Biochemist: The target is a carboxypeptidase regulatory-like domain-containing protein from Lysobacter, possibly just one domain of it.

Its sequence is: MKRSIFAVAAFSLLAFSAQAQQSAGNLMGYNKPGDTVEVSGVGTGYHREITVEAETGKWMIRQVPIGTYHIVVKHADGTADAPKGIAVKAGTTARIK

The starting design, a 63-residue minibinder, is: SSLAERRAINERRRRAFNEFSARERPKLLAAGYPPEAIDRYFEKLDRALEEVMRENLAAAEQQ

Computed backbone of the complex, before any changes:
Amino acid sequence: MKRSIFAVAAFSLLAFSAQAQQSAGNLMGYNKPGDTVEVSGVGTGYHREITVEAETGKWMIRQVPIGTYHIVVKHADGTADAPKGIAVKAGTTARIK
Amino acid sequence: SSLAERRAINERRRRAFNEFSARERPKLLAAGYPPEAIDRYFEKLDRALEEVMRENLAAAEQQ
Repeated sequence: MKRSIFAVAAFSLLAFSAQAQQSAGNLMGYNKPGDTVEVSGVGTGYHREITVEAETGKWMIRQVPIGTYHIVVKHADGTADAPKGIAVKAGTTARIK
Repeated sequence: SSLAERRAINERRRRAFNEFSARERPKLLAAGYPPEAIDRYFEKLDRALEEVMRENLAAAEQQ
């Protein structure tokens, strides 16, 4: 049994992986400790949810693909801030306000 | 990546943004946000999209 088809697929995945590493940046912000930050890529499958743990309120998400992001900050009392939009560009750190 | 590939990526980004906006706007209206605030939010997202698309094409020029 030959595995040539799998070798071609593996090569294609490696090429896409290298491209993805070149096209990422970081997201950061300051929110109340205990807040939840929900990050969704506009038109992508990217989704992250983090809890703000630092007493300073600082948070950071690394290795975020280049793109446009929809960000919702939710508070412990069940309320949420209005959503915010931001771009993530290669090799940069985007700070939400 | 070639310029043609980067343009194709940007076309997909524009389509995805348009589809996202169409799905998300009714949800924001139902949540009670004023239409003016919703417009400002999508204007900010559109500007963010344009930044990403512009940088994608600029990277091809710096070969």

How does it sit?

Structural biologist: Two helices lie against the target's strands and loops. The first sets Ala16, Phe17 and Phe20 around target Val42, Gly43 and His70. The connecting loop rests Tyr33 on target Ala82 and Pro83. The second helix runs from Tyr41, hydrogen-bonded to target His70, along the target strand spanning Lys84 to Ala87, to Glu55 beside target Lys89. All the structures and binding effects here come from computation, not measurement.

Biochemist: Binder Val52 touches target Ile66, Gly67 and Ala87. What does glutamine in place of Val52 do to binding strength?

Structural biologist: Predicted strength is about the same, so the starting design remains the running best. Glutamine keeps only the Gly67 contact. Other contacts come and go, perhaps offsetting one another.

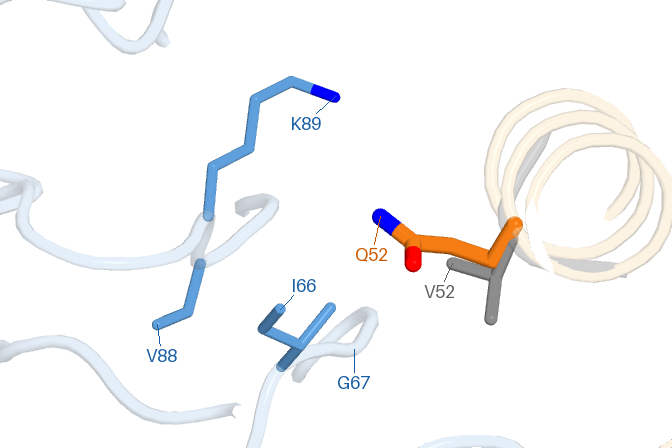
Glutamine in place of Val52 near target Ile66, Gly67, Val88 and Lys89, with the old binder laid onto the new pose, the old side chain gray, the new one orange and target residues blue. The close-ups each come from a single predicted structure, whose polar contacts are dashed; the text follows the consensus of the predictions, so the two can differ.

Biochemist: Binder Glu55 lies against target Lys89. Does glutamine in place of Glu55 improve recognition?

Structural biologist: No, predicted recognition worsens, and the mutant has no reliable placement. Glutamine has a similar shape but no charge, so attraction to the positive lysine probably matters.

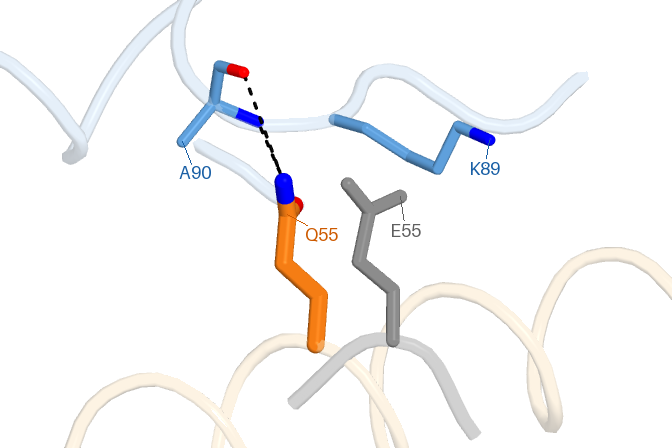
Glutamine in place of Glu55, with target Lys89 and Ala90.

Biochemist: Binder Asn18, in the first helix, makes no lasting target contact. Does aspartate in place of Asn18 gain or lose affinity?

Structural biologist: It gains predicted affinity and becomes the running best. Aspartate also stays clear of the target, although binder Tyr41 now reaches target Gly85 and binder Leu45 reaches target Thr68. Any effect seems indirect, perhaps through pairing with the binder's nearby arginines.

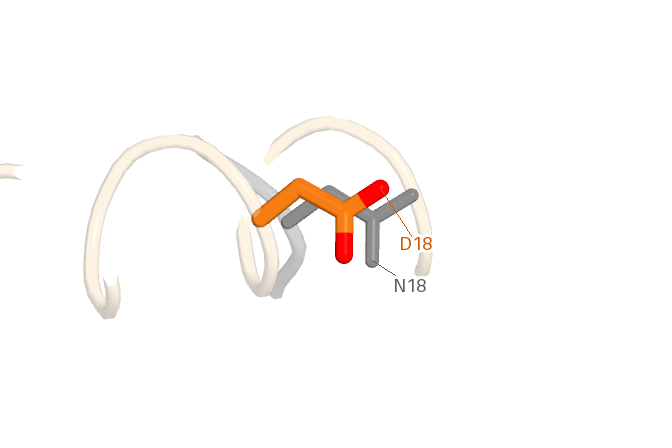
Aspartate in place of Asn18, with no target residue close enough to draw.

Biochemist: Back to the binder residue against target Lys89. Is alanine in place of Glu55 likely to gain or lose affinity?

Structural biologist: Likely to lose it, by a large predicted margin, and no dependable pose emerges. Alanine removes both charge and reach, which may be why the loss is so steep.

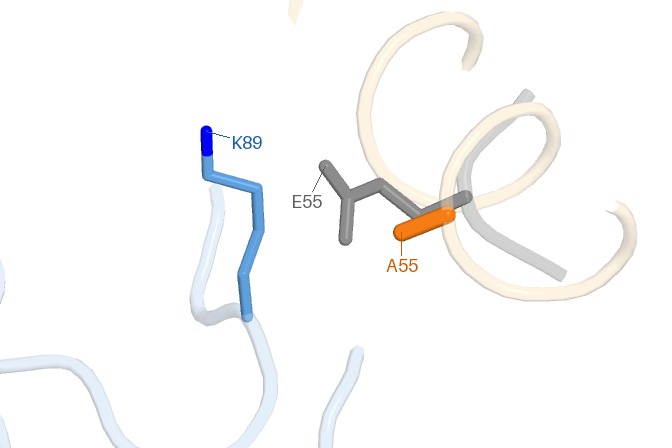
Alanine in place of Glu55, with target Lys89.

Biochemist: Binder Ala48 rests on target Ile86 and Ala87. How does leucine in place of Ala48 affect binding strength?

Structural biologist: Predicted strength increases, and we carry leucine forward. It keeps both contacts and adds target Thr68 and Gly85, plausibly covering more of the strand surface with nonpolar atoms. Binder Tyr41 gains a hydrogen bond to the backbone of target Lys84, and binder Glu51 a salt bridge to target Lys89, so the benefit may be spread out.

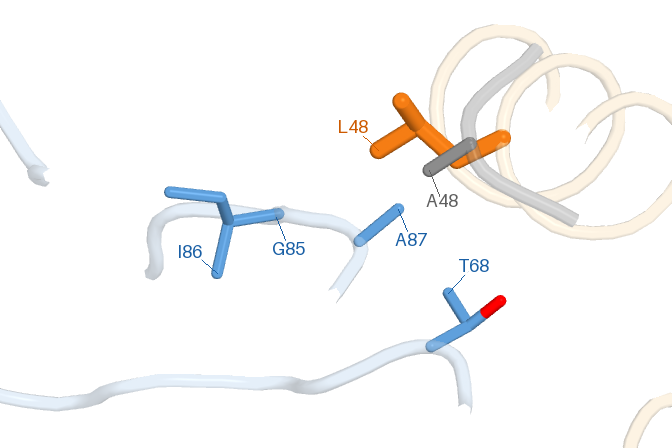
Leucine in place of Ala48, with target Thr68, Gly85, Ile86 and Ala87.

Biochemist: Binder Phe20 nestles against target Val42 and His70. Does tryptophan in place of Phe20 give better recognition?

Structural biologist: No, predicted recognition is far worse, with no trustworthy pose. The larger double ring may not fit where the phenyl ring sits.

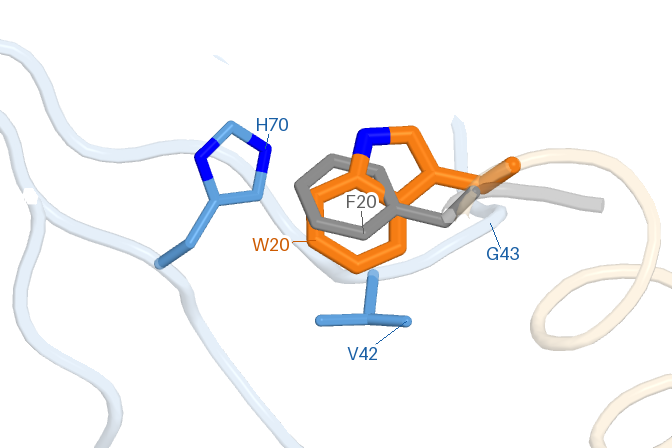
Tryptophan in place of Phe20, with target Val42, Gly43 and His70.

Biochemist: Binder Leu48 covers target Thr68, Gly85, Ile86 and Ala87. How does affinity with asparagine in place of Leu48 compare with the running best?

Structural biologist: The mutant loses a great deal of predicted affinity and cannot be placed with confidence. Asparagine is nearly leucine's size, but burying its polar amide without hydrogen-bond partners would be costly.

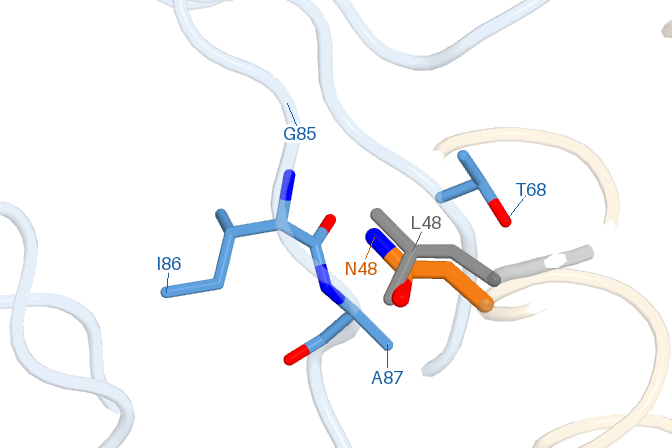
Asparagine in place of Leu48, with target Thr68, Gly85, Ile86 and Ala87.

Biochemist: Binder Phe17 leans on target Val42. Would you expect a gain or loss from aspartate in place of Phe17?

Structural biologist: A loss of affinity is expected. Aspartate still touches Val42, but a carboxylate is presumably a poor partner for that greasy side chain. Binder Leu49 also loses a backbone hydrogen bond to target Thr68, and new contacts from binder Arg13 and Lys44 do not seem to compensate.

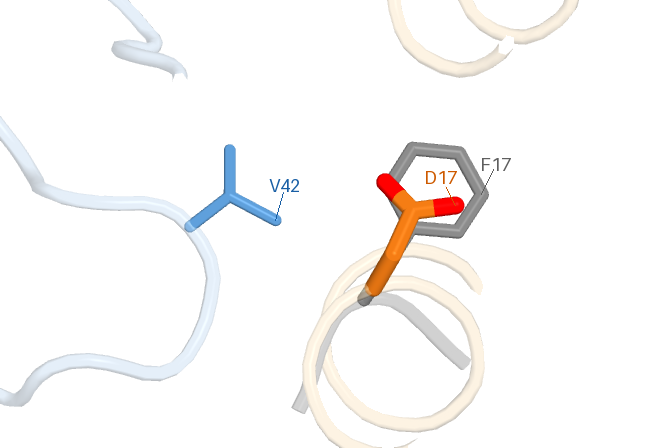
Aspartate in place of Phe17, with target Val42.

Biochemist: Binder Arg13 hydrogen-bonds to the backbone of target Ile66. What is the impact of lysine in place of Arg13?

Structural biologist: Computed binding strength drops sharply. Lysine only grazes Ile66. Since the charge is unchanged, arginine's longer reach and broad hydrogen-bonding tip are probably what is missed.

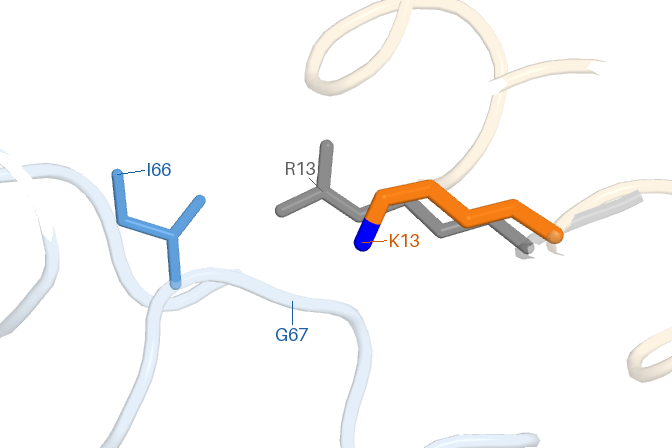
Lysine in place of Arg13, with target Ile66 and Gly67.

Biochemist: Binder Ser2 has no stable target contact, while binder Glu55 touches and forms a salt bridge with target Lys89. Do threonine in place of Ser2 and aspartate in place of Glu55 together improve recognition?

Structural biologist: Yes, predicted recognition improves, and both join the running best. Threonine stays off the target, while the shorter aspartate keeps the salt bridge. That fits a need for negative charge here, though this mutant cannot separate the two mutations.

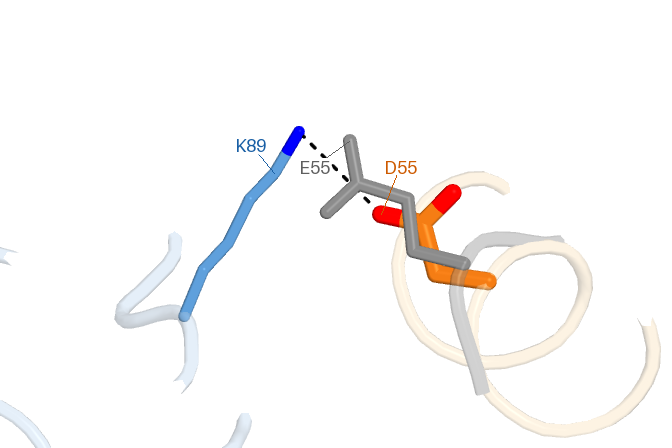
Aspartate in place of Glu55, with target Lys89.

Biochemist: Binder Phe20 contacts target Val42 and His70, and binder Leu48 now contacts target Gly85, Ile86 and Ala87. Is affinity gained or lost with asparagine in place of Phe20 and tryptophan in place of Leu48?

Structural biologist: Much of the predicted affinity is lost, and the pose is uncertain. One mutation removes an aromatic ring and the other may crowd the strand. Either or both could be responsible.

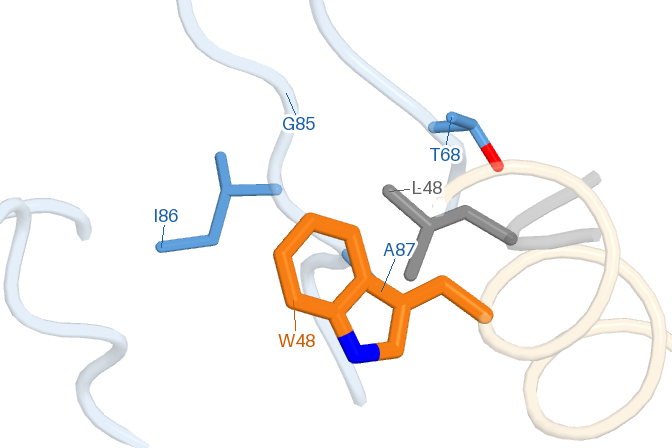
Tryptophan in place of Leu48, with target Thr68, Gly85, Ile86 and Ala87.

Biochemist: Binder Ala16 touches target Gly43. Is glycine in place of Ala16 likely to raise or lower affinity?

Structural biologist: Likely to raise it, by the predictions, so glycine is kept. It hardly brushes Gly43, and glycine usually destabilizes a helix. The contacts do not explain this gain.

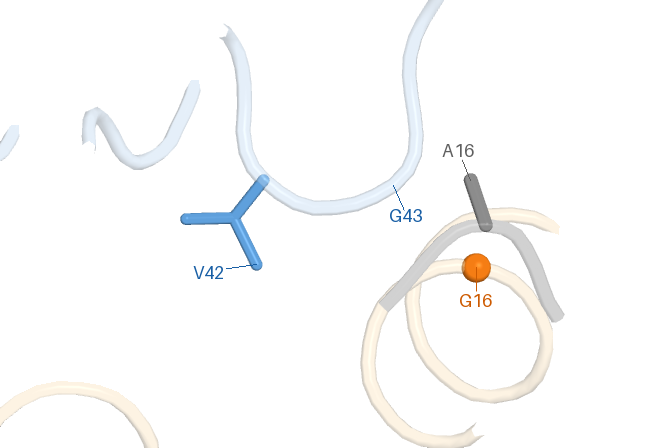
Glycine in place of Ala16, with target Val42 and Gly43.

Biochemist: Binder Phe20 sits on target Val42 and His70, and binder Glu51 lies against target Lys89 in a salt bridge. What happens to binding strength with glutamine in place of Phe20 and isoleucine in place of Glu51?

Structural biologist: Predicted strength falls a long way, with no convincing pose. The ring and a negative charge go together, so neither loss can be blamed alone.

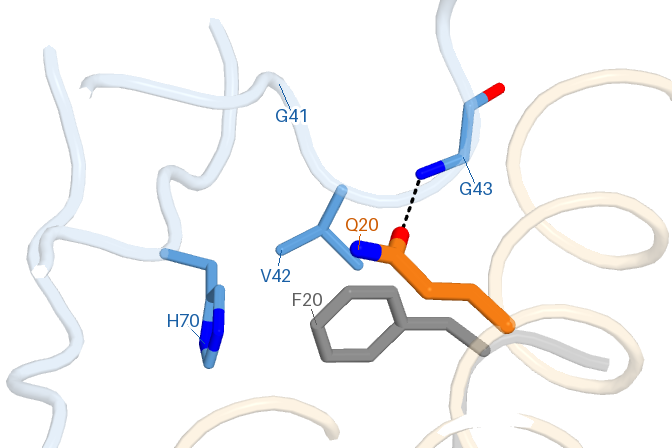
Glutamine in place of Phe20, with target Gly41, Val42, Gly43 and His70.

Biochemist: Binder Leu48 spans target Gly85, Ile86 and Ala87. Does restoring alanine in place of Leu48 improve recognition?

Structural biologist: No, predicted recognition is essentially unaffected, and leucine stays. Alanine touches only Ala87, but binder Leu45 picks up target Thr68 and Gly85, perhaps covering the vacated surface. Leucine's earlier advantage seems to depend on the rest of the design.

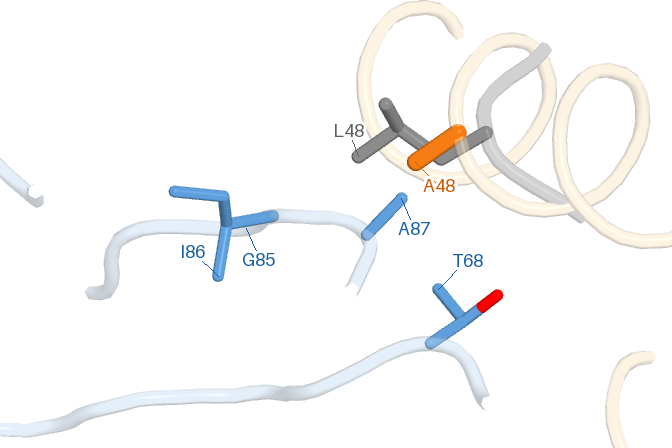
Alanine in place of Leu48, with target Thr68, Gly85, Ile86 and Ala87.

Biochemist: Binder Gly16 just skims target Gly43. Does histidine in place of Gly16 gain or lose affinity against the running best?

Structural biologist: Neither; predicted affinity is conserved, and glycine stays. Histidine lies along target Val42, Gly43 and Thr44, hydrogen-bonding to the backbones of Val42 and Thr44. Those bonds may only repay the cost of shedding water. There is evidently room here, so small size alone cannot explain glycine's gain.

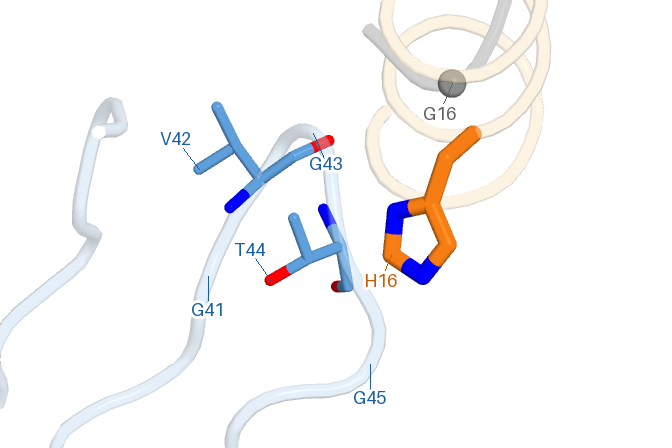
Histidine in place of Gly16, with the target stretch from Gly41 to Gly45.

Biochemist: Binder Thr2 has no persistent target contact. Is serine in place of Thr2 likely to shift affinity?

Structural biologist: Probably not; predicted affinity holds, and threonine remains. Serine is also off the interface, although binder Glu24 loses a hydrogen bond to target His70. This suggests that Asp55 supplied the earlier paired gain.

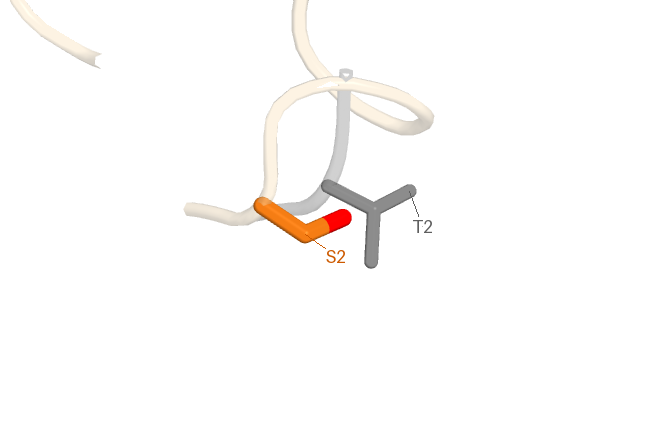
Serine in place of Thr2, with no target residue near enough to draw.

Biochemist: Again take binder Phe20, against target Val42 and His70. How does tyrosine in place of Phe20 change binding strength?

Structural biologist: Predicted strength decreases greatly. Tyrosine keeps both contacts and even hydrogen-bonds to His70. However, binder Glu24 loses its hydrogen bond and packing with that histidine, and binder Leu28 leaves target Pro83. The added hydroxyl may nudge this part of the helix away, consistent with a closely fitted site.

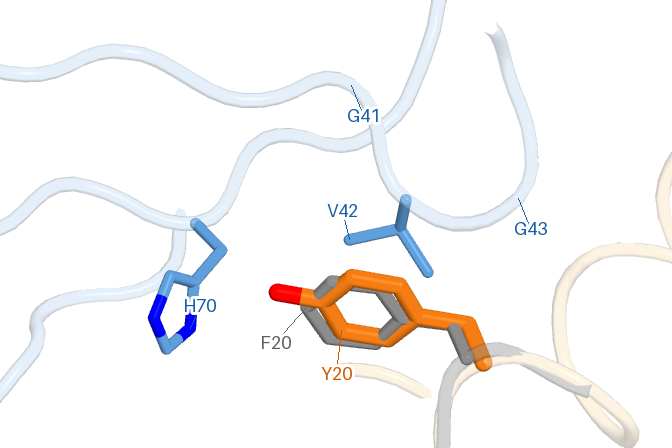
Tyrosine in place of Phe20, with target Gly41, Val42, Gly43 and His70.

Biochemist: Binder Leu45 touches target Val42, and binder Glu51 makes its salt bridge against target Lys89. Do phenylalanine in place of Leu45 and glutamine in place of Glu51 improve recognition?

Structural biologist: No, predicted recognition is much worse. Phenylalanine reaches target Val42, Thr68, Tyr69, His70 and Gly85, while glutamine touches Lys89 without a salt bridge. Crowding, the lost charge or both could be the cause.

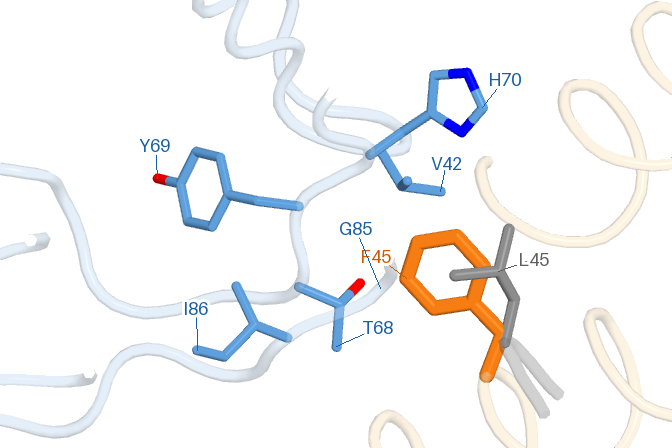
Phenylalanine in place of Leu45, with target Val42, Thr68, Tyr69, His70, Gly85 and Ile86.

Biochemist: Which design comes out best overall?

Structural biologist: The one carrying Thr2, Gly16, Asp18, Leu48 and Asp55. It is predicted to bind far better than the start, with a confidently modelled interface.

Its sequence is: STLAERRAINERRRRGFDEFSARERPKLLAAGYPPEAIDRYFEKLDRLLEEVMRDNLAAAEQQ

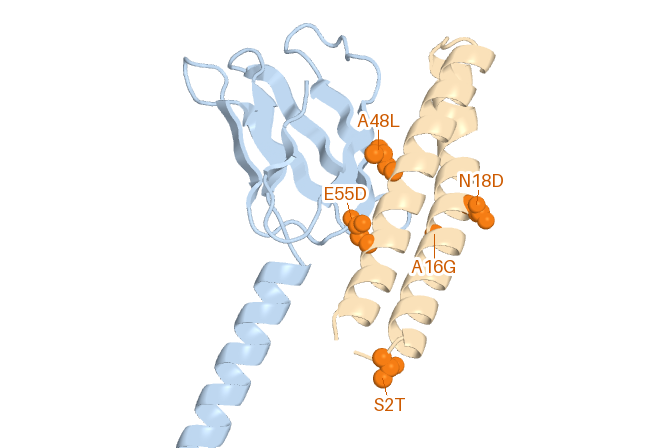
The whole final complex, with the target pale blue, the binder pale orange and side chains that differ from the start as orange spheres.

Biochemist: So what does this target want from a binder?

Structural biologist: The predictions favor a fitted nonpolar center with polar contacts around it. Binder Phe17, Phe20 and Leu45 gather around target Val42, with Phe20 also against target His70. Keep phenylalanine at binder position 20, where tryptophan and even tyrosine fare badly, and avoid aspartate at 17. Against the target strand from Gly85 to Ala87, binder position 48 suits leucine, or alanine in some settings, but not polar asparagine.

Target Lys89 favors negative charge, apparently best from aspartate at binder position 55. Binder Glu51 pairs with it too, though that residue is never changed alone. Arginine is preferred to lysine at binder position 13, near the backbone of target Ile66.

Binder Glu24 and Tyr41 hydrogen-bond to target His70, binder Tyr41 and Lys44 bond to the backbone of target Lys84 and Gly85, and binder Leu28 and Tyr33 cover target Pro83, though no mutation tests these directly. Binder positions 2, 16 and 52 allow some variety, and Asp18 is favored despite lying off the interface. Avoid adding bulk just to make contacts, because in these predictions a side chain that touches more of the target does not reliably improve binding.